Scientist: A lone proline sits beside glutamates and leucines at this site on a bacterial HAD-superfamily hydrolase, subfamily IA, variant 3.

The target sequence is: MARAVVLDVDGTLMDTNYLHVEAWARAFDQVGYRVPRARVHRQIGKGSDKLVPEFIPAGDKAAAEEADRLHGELFMQMQRYALPLPGARELVDALSRRGYSVWFVTSAKPEELEEYLRLLETEGRLSGIVNSADVENSKPAPDIFELALERAGVSPEETVAVGDAVWDVQAARAAGVRTVAVLTGGAFSARELEEAGAEEVYEDCAALLEAGFPE

The starting minibinder is: RDLSKIEFEYLLDRMKKEVIKQGGKGPPAIERYKKLKRRYRAYLKENGDDDDDDDDDDDDDDRR

Folding the sequences together gives this model.
């Protein structure tokens, strides 16, 4: 029944959530907002428009803007440690070979994404990419999934999404897209992902692929 | 060399928008955009994928 598969990148395909957590925590600290990494971790999957306000008051626009800038700089120093998560490369390849329209939805900046595409070996396997910068509201709002559906030319019922955070599940569900989740993002339990609406939860992309996803 | 045409075009579009948003005052963003643009031009030359003047598919049978 599915004709398109929409994949989140950070925490789903790429082992980058913990690098983002550290980069954000350091960025917030440098602008005067000391926050626990455990709290930051549960916000990964949102764009900065939704993440930063959880920690910096709206009235402190200077700190918010500087934290966002510092996060980008700090993360760039850390991205050399990024690795594909188990089964990620194989899942993208298998879905492409089976004829699915494979789409990435991501908040990654272009320079970050280029490295991920190389590490995931995506050449010739993707039908498209949509970025949170192209929509008004990032996850958990449905905007990025709605854009992906429009650009892929598919209906929500022809589409299944994979993500690692409740934000992915909530956003996809709000767009009418059914979701399967993986645990590799590290911030959410299987129960939390199921309660948010994930149909199934797998340890990683390798387990997902072994189960015969998306069929 | 390991990017598809779709991926090149997506990344170039995003980088161009970032350069424009900064009013041309972000040297690292400009440099990244120019570097990727040079790679894309090399990709098109090597693959022959960009036939902008090909209104009638002048030679669609093989690659030279």
């Amino acid at each position: 029944m599915a004709r398109a598969v929409v994949l989140d990148v950070d925490g789903t395909l790429m082992d980058t959530n913990y690098l983002h957590v550290e980069a954000w925590a350091r960025a917030f600290d440098q602008v005067g907002y000391r926050v626990p990494r455990a709290r930051v971790h549960r916000q990964i999957g949102k764009g900065s428009d939704k993440l930063v306000p959880e920690f910096i008051p709206a009235g402190d626009k200077a700190a918010a803007e500087e934290a966002d800038r510092l996060h980008g700089e700090l993360f760039m120093q850390m991205q050399r440690y990024a690795l594909p998560l188990p089964g990620a490369r194989e899942l993208v390849d298998a879905l492409s070979r089976r004829g699915y329209s494979v789409w990435f939805v991501t908040s990654a900046k272009p320079e970050e994404l280029e490295e991920y595409l190389r590490l995931l070996e995506t050449e010739g396997r993707l039908s498209g990419i949509v970025n949170s910068a192209d929509v008004e509201n990032s996850k958990p709002a449905p905007d990025i999934f709605e854009l992906a559906l429009e650009r892929a030319g598919v209906s929500p019922e022809e589409t299944v999404a994979v993500g690692d955070a409740v934000w992915d599940v909530q956003a996809a569900r709000a767009a009418g897209v059914r979701t399967v989740a993986v645990l590799t993002g590290g911030a959410f339990s299987a129960r939390e992902l199921e309660e948010a609406g994930a149909e199934e939860v797998y340890e990683d992309c390798a387990a997902l692929l072994e189960a015969g996803f998306p069929e | 060399r390991d990017l598809s045409k779709i991926e090149f075009e997506y990344l170039l579009d995003r980088m161009k928008k970032e350069v424009i948003k900064q009013g041309g005052k972000g040297p690292p963003a400009i440099e990244r955009y120019k570097k990727l643009k040079r790679r894309y031009r090399a990709y098109l030359k090597e693959n022959g994928d960009d036939d902008d003047d090909d209104d009638d598919d002048d030679d669609d049978d093989d690659r030279r």

How do they meet?

Colleague: Structures and outcomes here are all computed, with each effect judged from a model's assessment of the interface and nothing measured at the bench. Residues numbered above 100 are the target's, and the rest are the binder's. The binder's first helix lays E7, Y10 and L11 across P110, L113, L117 and I129, while its second helix pairs R32 with E111 and R39 with E114.

Scientist: What do D2E and I6S do?

Colleague: Predicted binding is reduced. D2, in the opening loop, only grazes E123, while I6, in the first helix, rests on S127. Serine may be too small to keep that packing, but the mutant has no reliable pose to check.

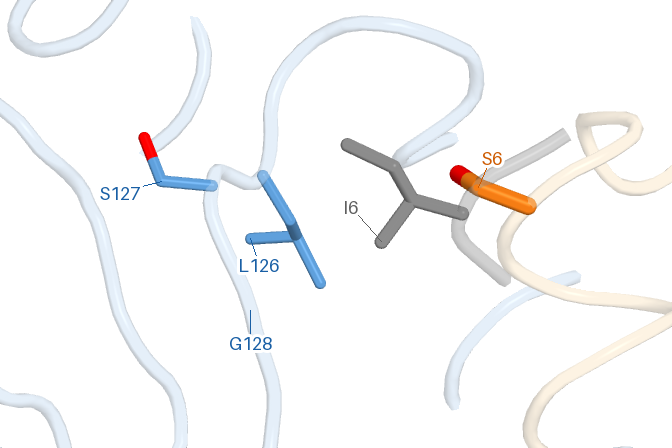
I6S near target L126, S127 and G128, with the old side chain gray, the new one orange and target residues blue. Here and below, any dashes link polar atoms that lie close in one sampled model; the text counts only contacts that most of the models share.

Scientist: And D2P with I6L?

Colleague: Predicted binding is essentially unchanged, so the starting design stays. Proline still only brushes E123. Leucine preserves hydrophobic bulk and reaches G128 as well as S127, with no evident benefit.

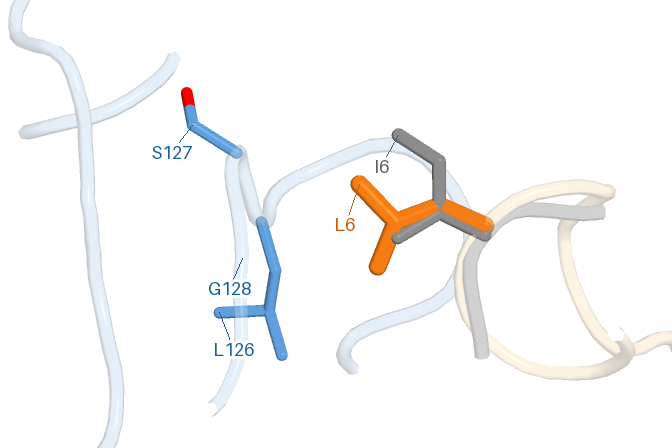
I6L beside target L126, S127 and G128.

Scientist: What about D2K and L3Y?

Colleague: This mutant is expected to be a weaker binder. Loop residue L3 normally lies against E114 and L117, where a tyrosine ring may fit poorly. The placement is uncertain, though, and the charge reversal at position 2 could contribute.

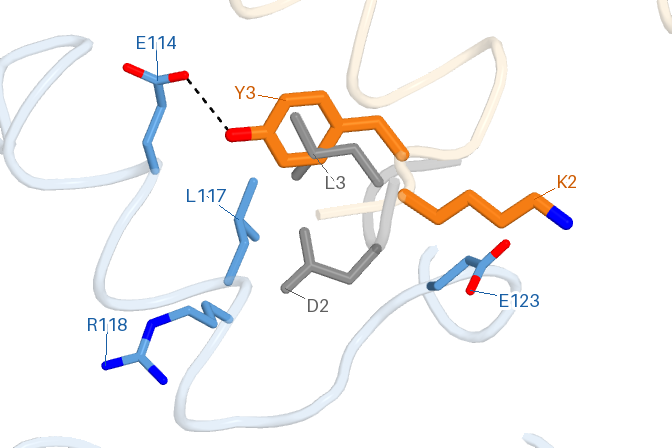
L3Y and D2K with target E114, L117, R118 and E123.

Scientist: How do R1S and M15Y fare?

Colleague: Predicted affinity is higher, making this the best design so far. In the first helix, M15 packs against P110; tyrosine keeps that contact, reaches E111 and hydrogen-bonds to E114. R14 also gains contact with N131, although E18 comes near the like-charged E111. Position 1 skims E123 either way, so the ring and hydroxyl offer a plausible explanation, but neither swap is tested alone.

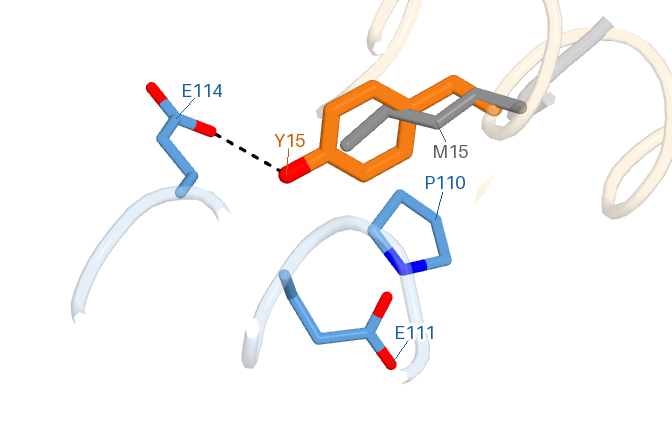
M15Y with target P110, E111 and E114.

Scientist: What happens with E7D and Y10F?

Colleague: The modelled interaction gets much weaker, with no dependable pose. E7 lies against L117 and hydrogen-bonds to T122, while Y10 covers L113 and I129 and hydrogen-bonds to N131. Aspartate shortens the reach and phenylalanine lacks the hydroxyl, so both bonds may suffer.

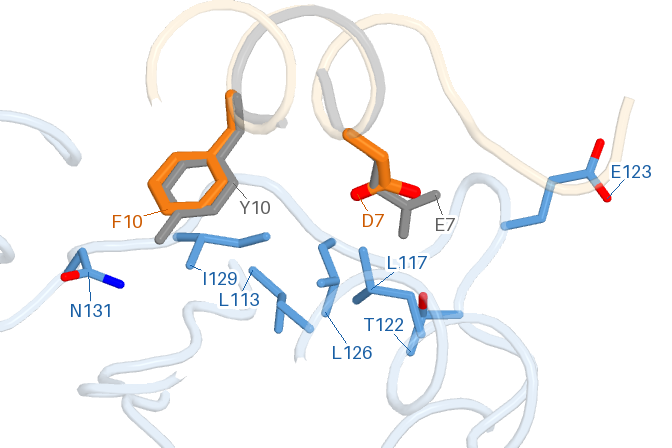
Y10F and E7D among target L113, L117, T122, I129 and N131.

Scientist: And S4Q with L36H?

Colleague: Predicted affinity is far lower. Loop residue S4 sits against E123, whereas L36, in the second helix, hardly meets E114. Glutamine might crowd the loop, or histidine might disturb the helices, but no trustworthy pose settles it.

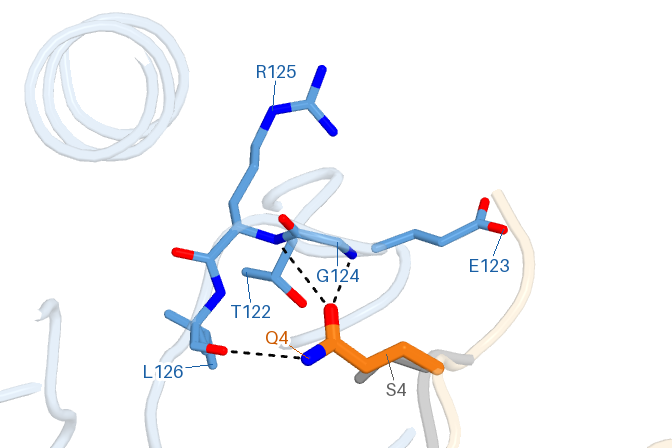
S4Q beside target T122, E123 and G124.

Scientist: What about D2S and R39E?

Colleague: The pair is expected to enhance affinity, and both swaps carry forward. Position 39 trades its salt bridge with E114 for one with R118, despite now facing a like charge at E114. Position 2 loses a backbone hydrogen bond to E123, but S1 gains one to R118, L3 packs against R118, and L11 reaches L117. Engaging R118 may outweigh the losses, which also include the I6 contact with S127, the R14 contact with N131 and the K17 salt bridge with D134.

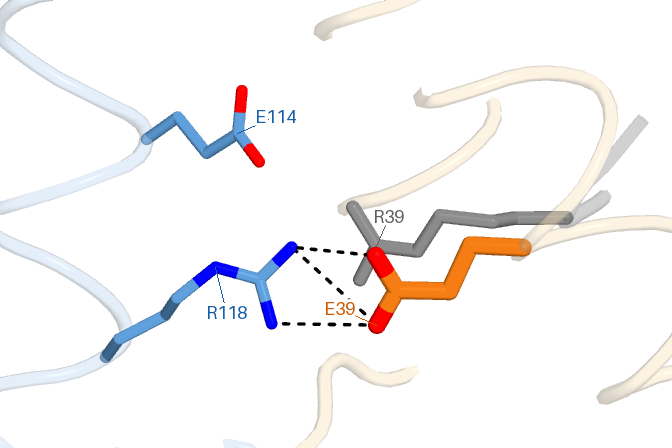
R39E with target E114 and R118.

Scientist: How about S1Y and L11W?

Colleague: Predicted binding is sharply reduced. L11 nestles among P110, L113, E114 and L117, where tryptophan is probably too bulky. The S1 bond to R118 could also be disturbed, but the mutant cannot be placed reliably.

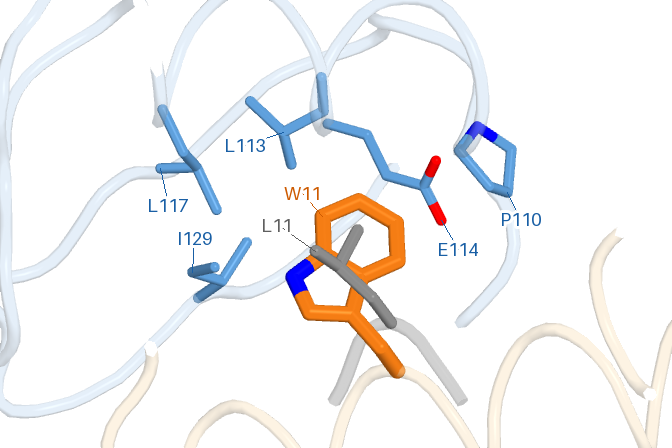
L11W among target P110, L113, E114 and L117.

Scientist: What do E7V and L11K give?

Colleague: A much weaker binder is expected, and its pose is unresolved. Valine cannot make the side-chain hydrogen bond to T122, and lysine would bring a charge into a largely nonpolar patch. Either could be costly.

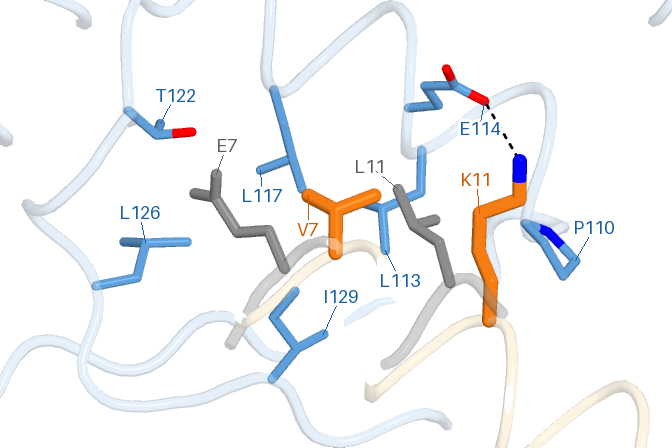
L11K and E7V with target P110, L113, L117 and T122.

Scientist: And E7I with R14S?

Colleague: Predicted affinity drops steeply. Isoleucine packs against L117, L126 and I129 but loses the T122 bond. Further along the first helix, S14 still meets P110 but lacks arginine's salt bridge with D134. S4 also loses contact with E123, and L11 with P110. The new hydrophobic packing apparently cannot compensate.

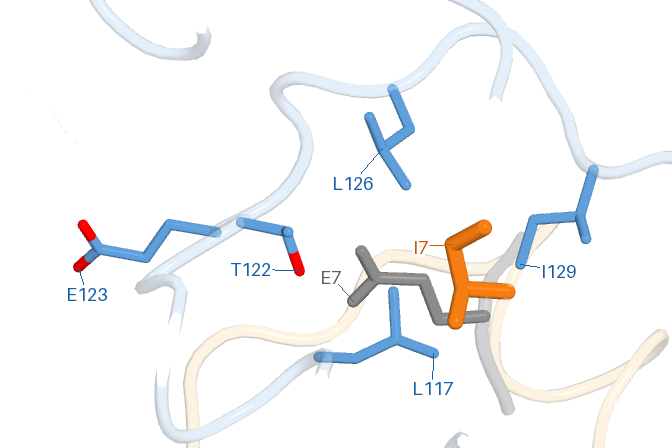
E7I near target L117, T122, L126 and I129.

Scientist: What happens with Y15I and R32Q?

Colleague: The modelled interaction gets weaker. Isoleucine retains only P110, giving up E111 and the E114 hydrogen bond. Glutamine still touches E111 and bonds to E114, but the salt bridge is gone. Either loss could matter beside these acidic residues.

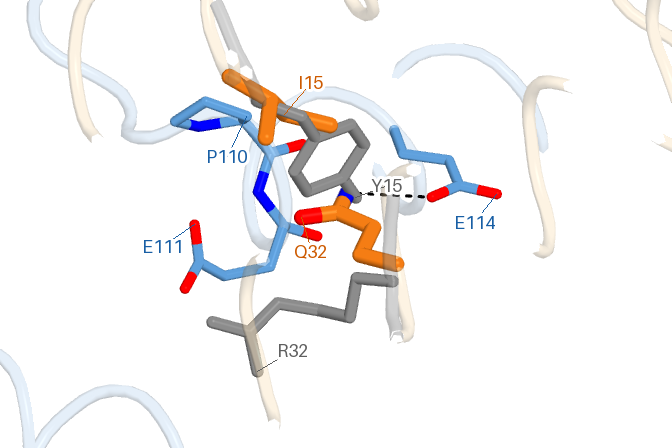
R32Q and Y15I with target P110, E111 and E114.

Scientist: Suppose Y15I comes with L11N?

Colleague: That is expected to reduce affinity greatly, leaving no clear pose. The drop exceeds the previous mutant's, suggesting that polar asparagine poorly replaces leucine against L113 and L117, though L11N is not isolated.

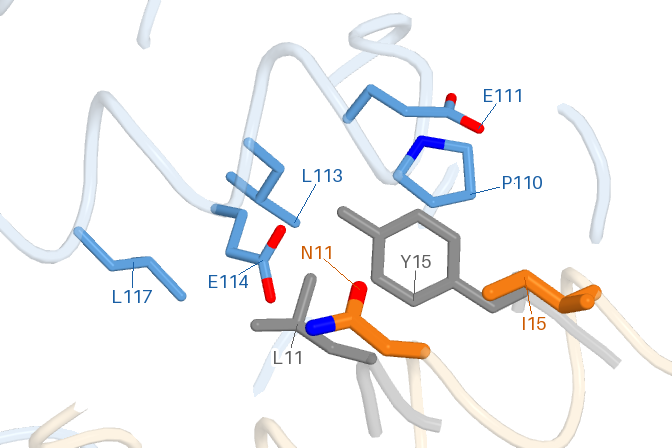
L11N and Y15I with target P110, E111, L113, E114 and L117.

Scientist: What about S2T and D57E?

Colleague: Predicted affinity stays about level, and neither swap is kept. Threonine settles against E123, which serine only grazes. Position 57, in the acidic tail, makes no lasting target contact either way.

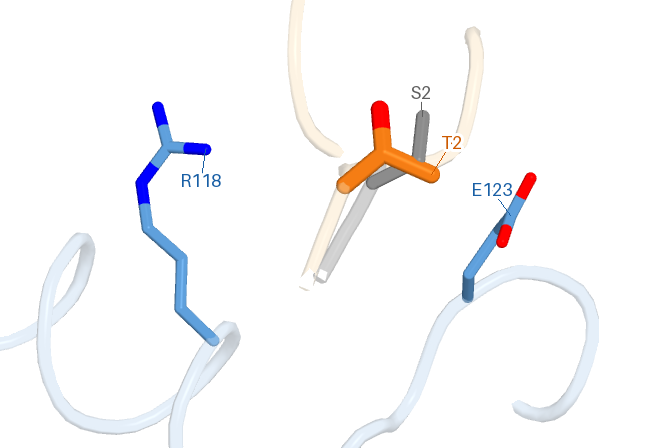
S2T near target R118 and E123.

Scientist: And S1A with E7K?

Colleague: This mutant is expected to be a far weaker binder. Lysine reverses the charge and cannot accept a hydrogen bond from T122. Alanine could in principle keep a backbone bond to R118, but the pose is too uncertain to tell.

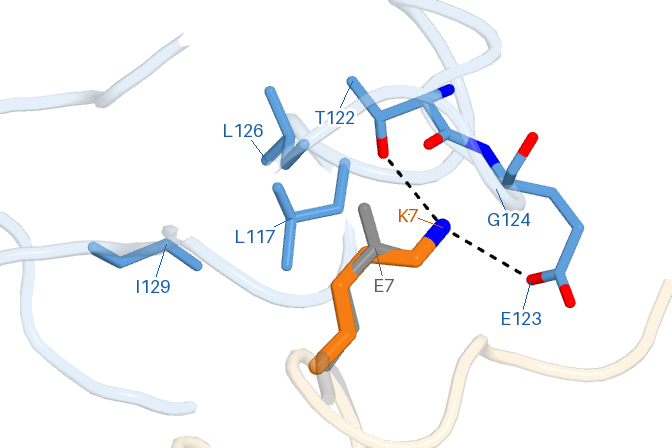
E7K near target L117, T122 and E123.

Scientist: How do S4F and E7L fare?

Colleague: Predicted binding is greatly reduced, with no settled placement. Phenylalanine may be too large for serine's spot against E123, and leucine has no polar group to offer T122.

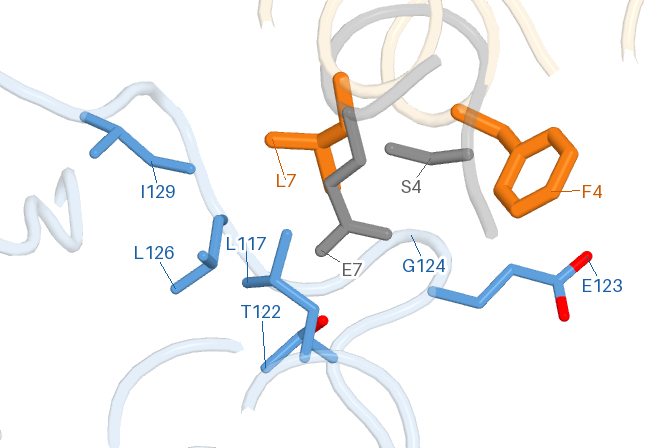
E7L and S4F with target L117, T122, E123 and G124.

Scientist: What do I6H and E7N do?

Colleague: The modelled interaction weakens markedly. Asparagine keeps the L117 contact and T122 hydrogen bond but no longer packs against T122, and histidine loses isoleucine's faint contact with L126 and S127. These modest changes don't fully explain so large a drop.

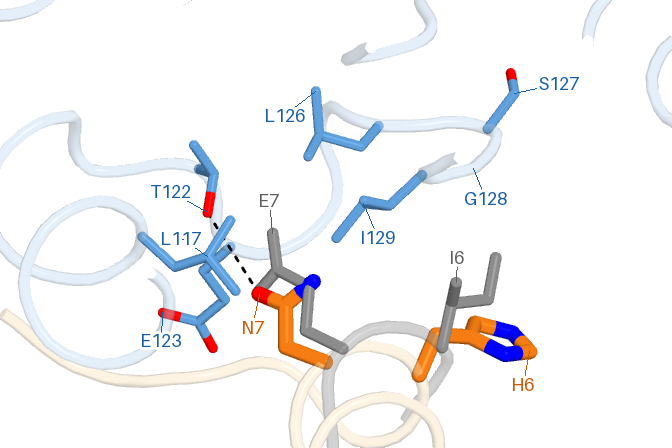
E7N and I6H with target L117, T122, L126 and S127.

Scientist: And I6V with Y10N?

Colleague: Predicted affinity is much lower, and the pose is unreliable. I6 has little contact to lose, so removing the Y10 ring from L113 and I129 seems the likelier cause, though the swaps cannot be separated.

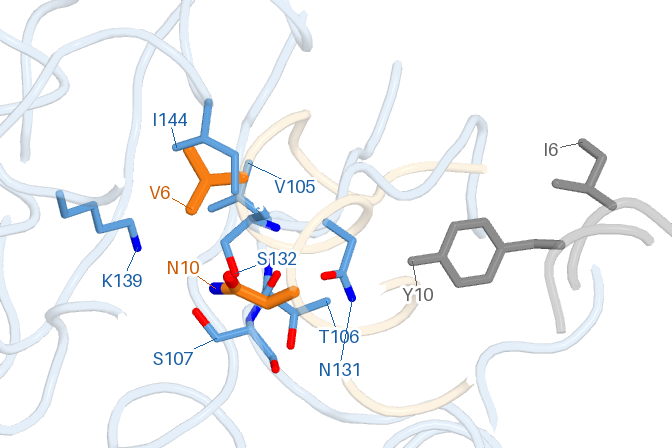
Y10N and I6V, with the mutant laid onto the earlier design's pose, and target residues including T106, S107, N131 and S132.

Scientist: What about I6M and Q22L?

Colleague: Predicted binding is improved, and both swaps are kept. Where isoleucine only skims L126 and S127, methionine packs against L126 and G128, perhaps because it is longer and more flexible. Position 22, in the first helix, has no persistent target contact before or after, but an indirect contribution remains possible.

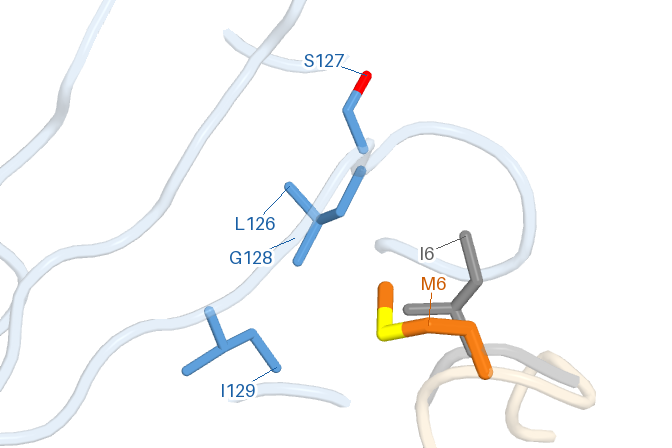
I6M with target L126, S127, G128 and I129.

Scientist: Which design is best overall?

Colleague: The one carrying R1S, D2S, I6M, M15Y, Q22L and R39E. It is expected to be a far stronger binder than the start, and its interface is predicted with confidence.

Its sequence is: SSLSKMEFEYLLDRYKKEVIKLGGKGPPAIERYKKLKREYRAYLKENGDDDDDDDDDDDDDDRR

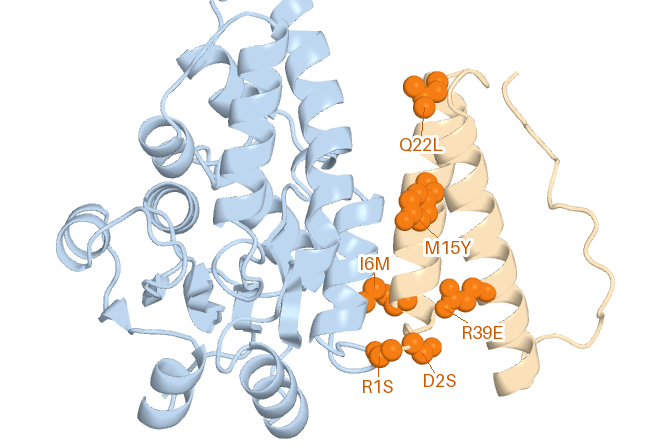
The final complex, with the target pale blue, the binder pale orange and side chains that differ from the start as orange spheres.

Scientist: So what does this target want from a binder?

Colleague: The predictions favor a helix with leucine at 11 and tyrosine at 10 covering the nonpolar patch of P110, L113, L117 and I129, plus glutamate at 7 reaching T122. Around these, they favor tyrosine at 15 for P110, E111 and E114, arginine at 32 beside E111, and flexible methionine at 6 against L126 and G128. R118 is engaged by glutamate at 39, leucine at 3 and serine at 1, while a small serine at 4 suits E123.

They argue against bulky or polar replacements at 11, larger residues at 3 or 4, and replacing E7 or Y10. Every mutant carries paired swaps, so these preferences for individual positions remain inferences.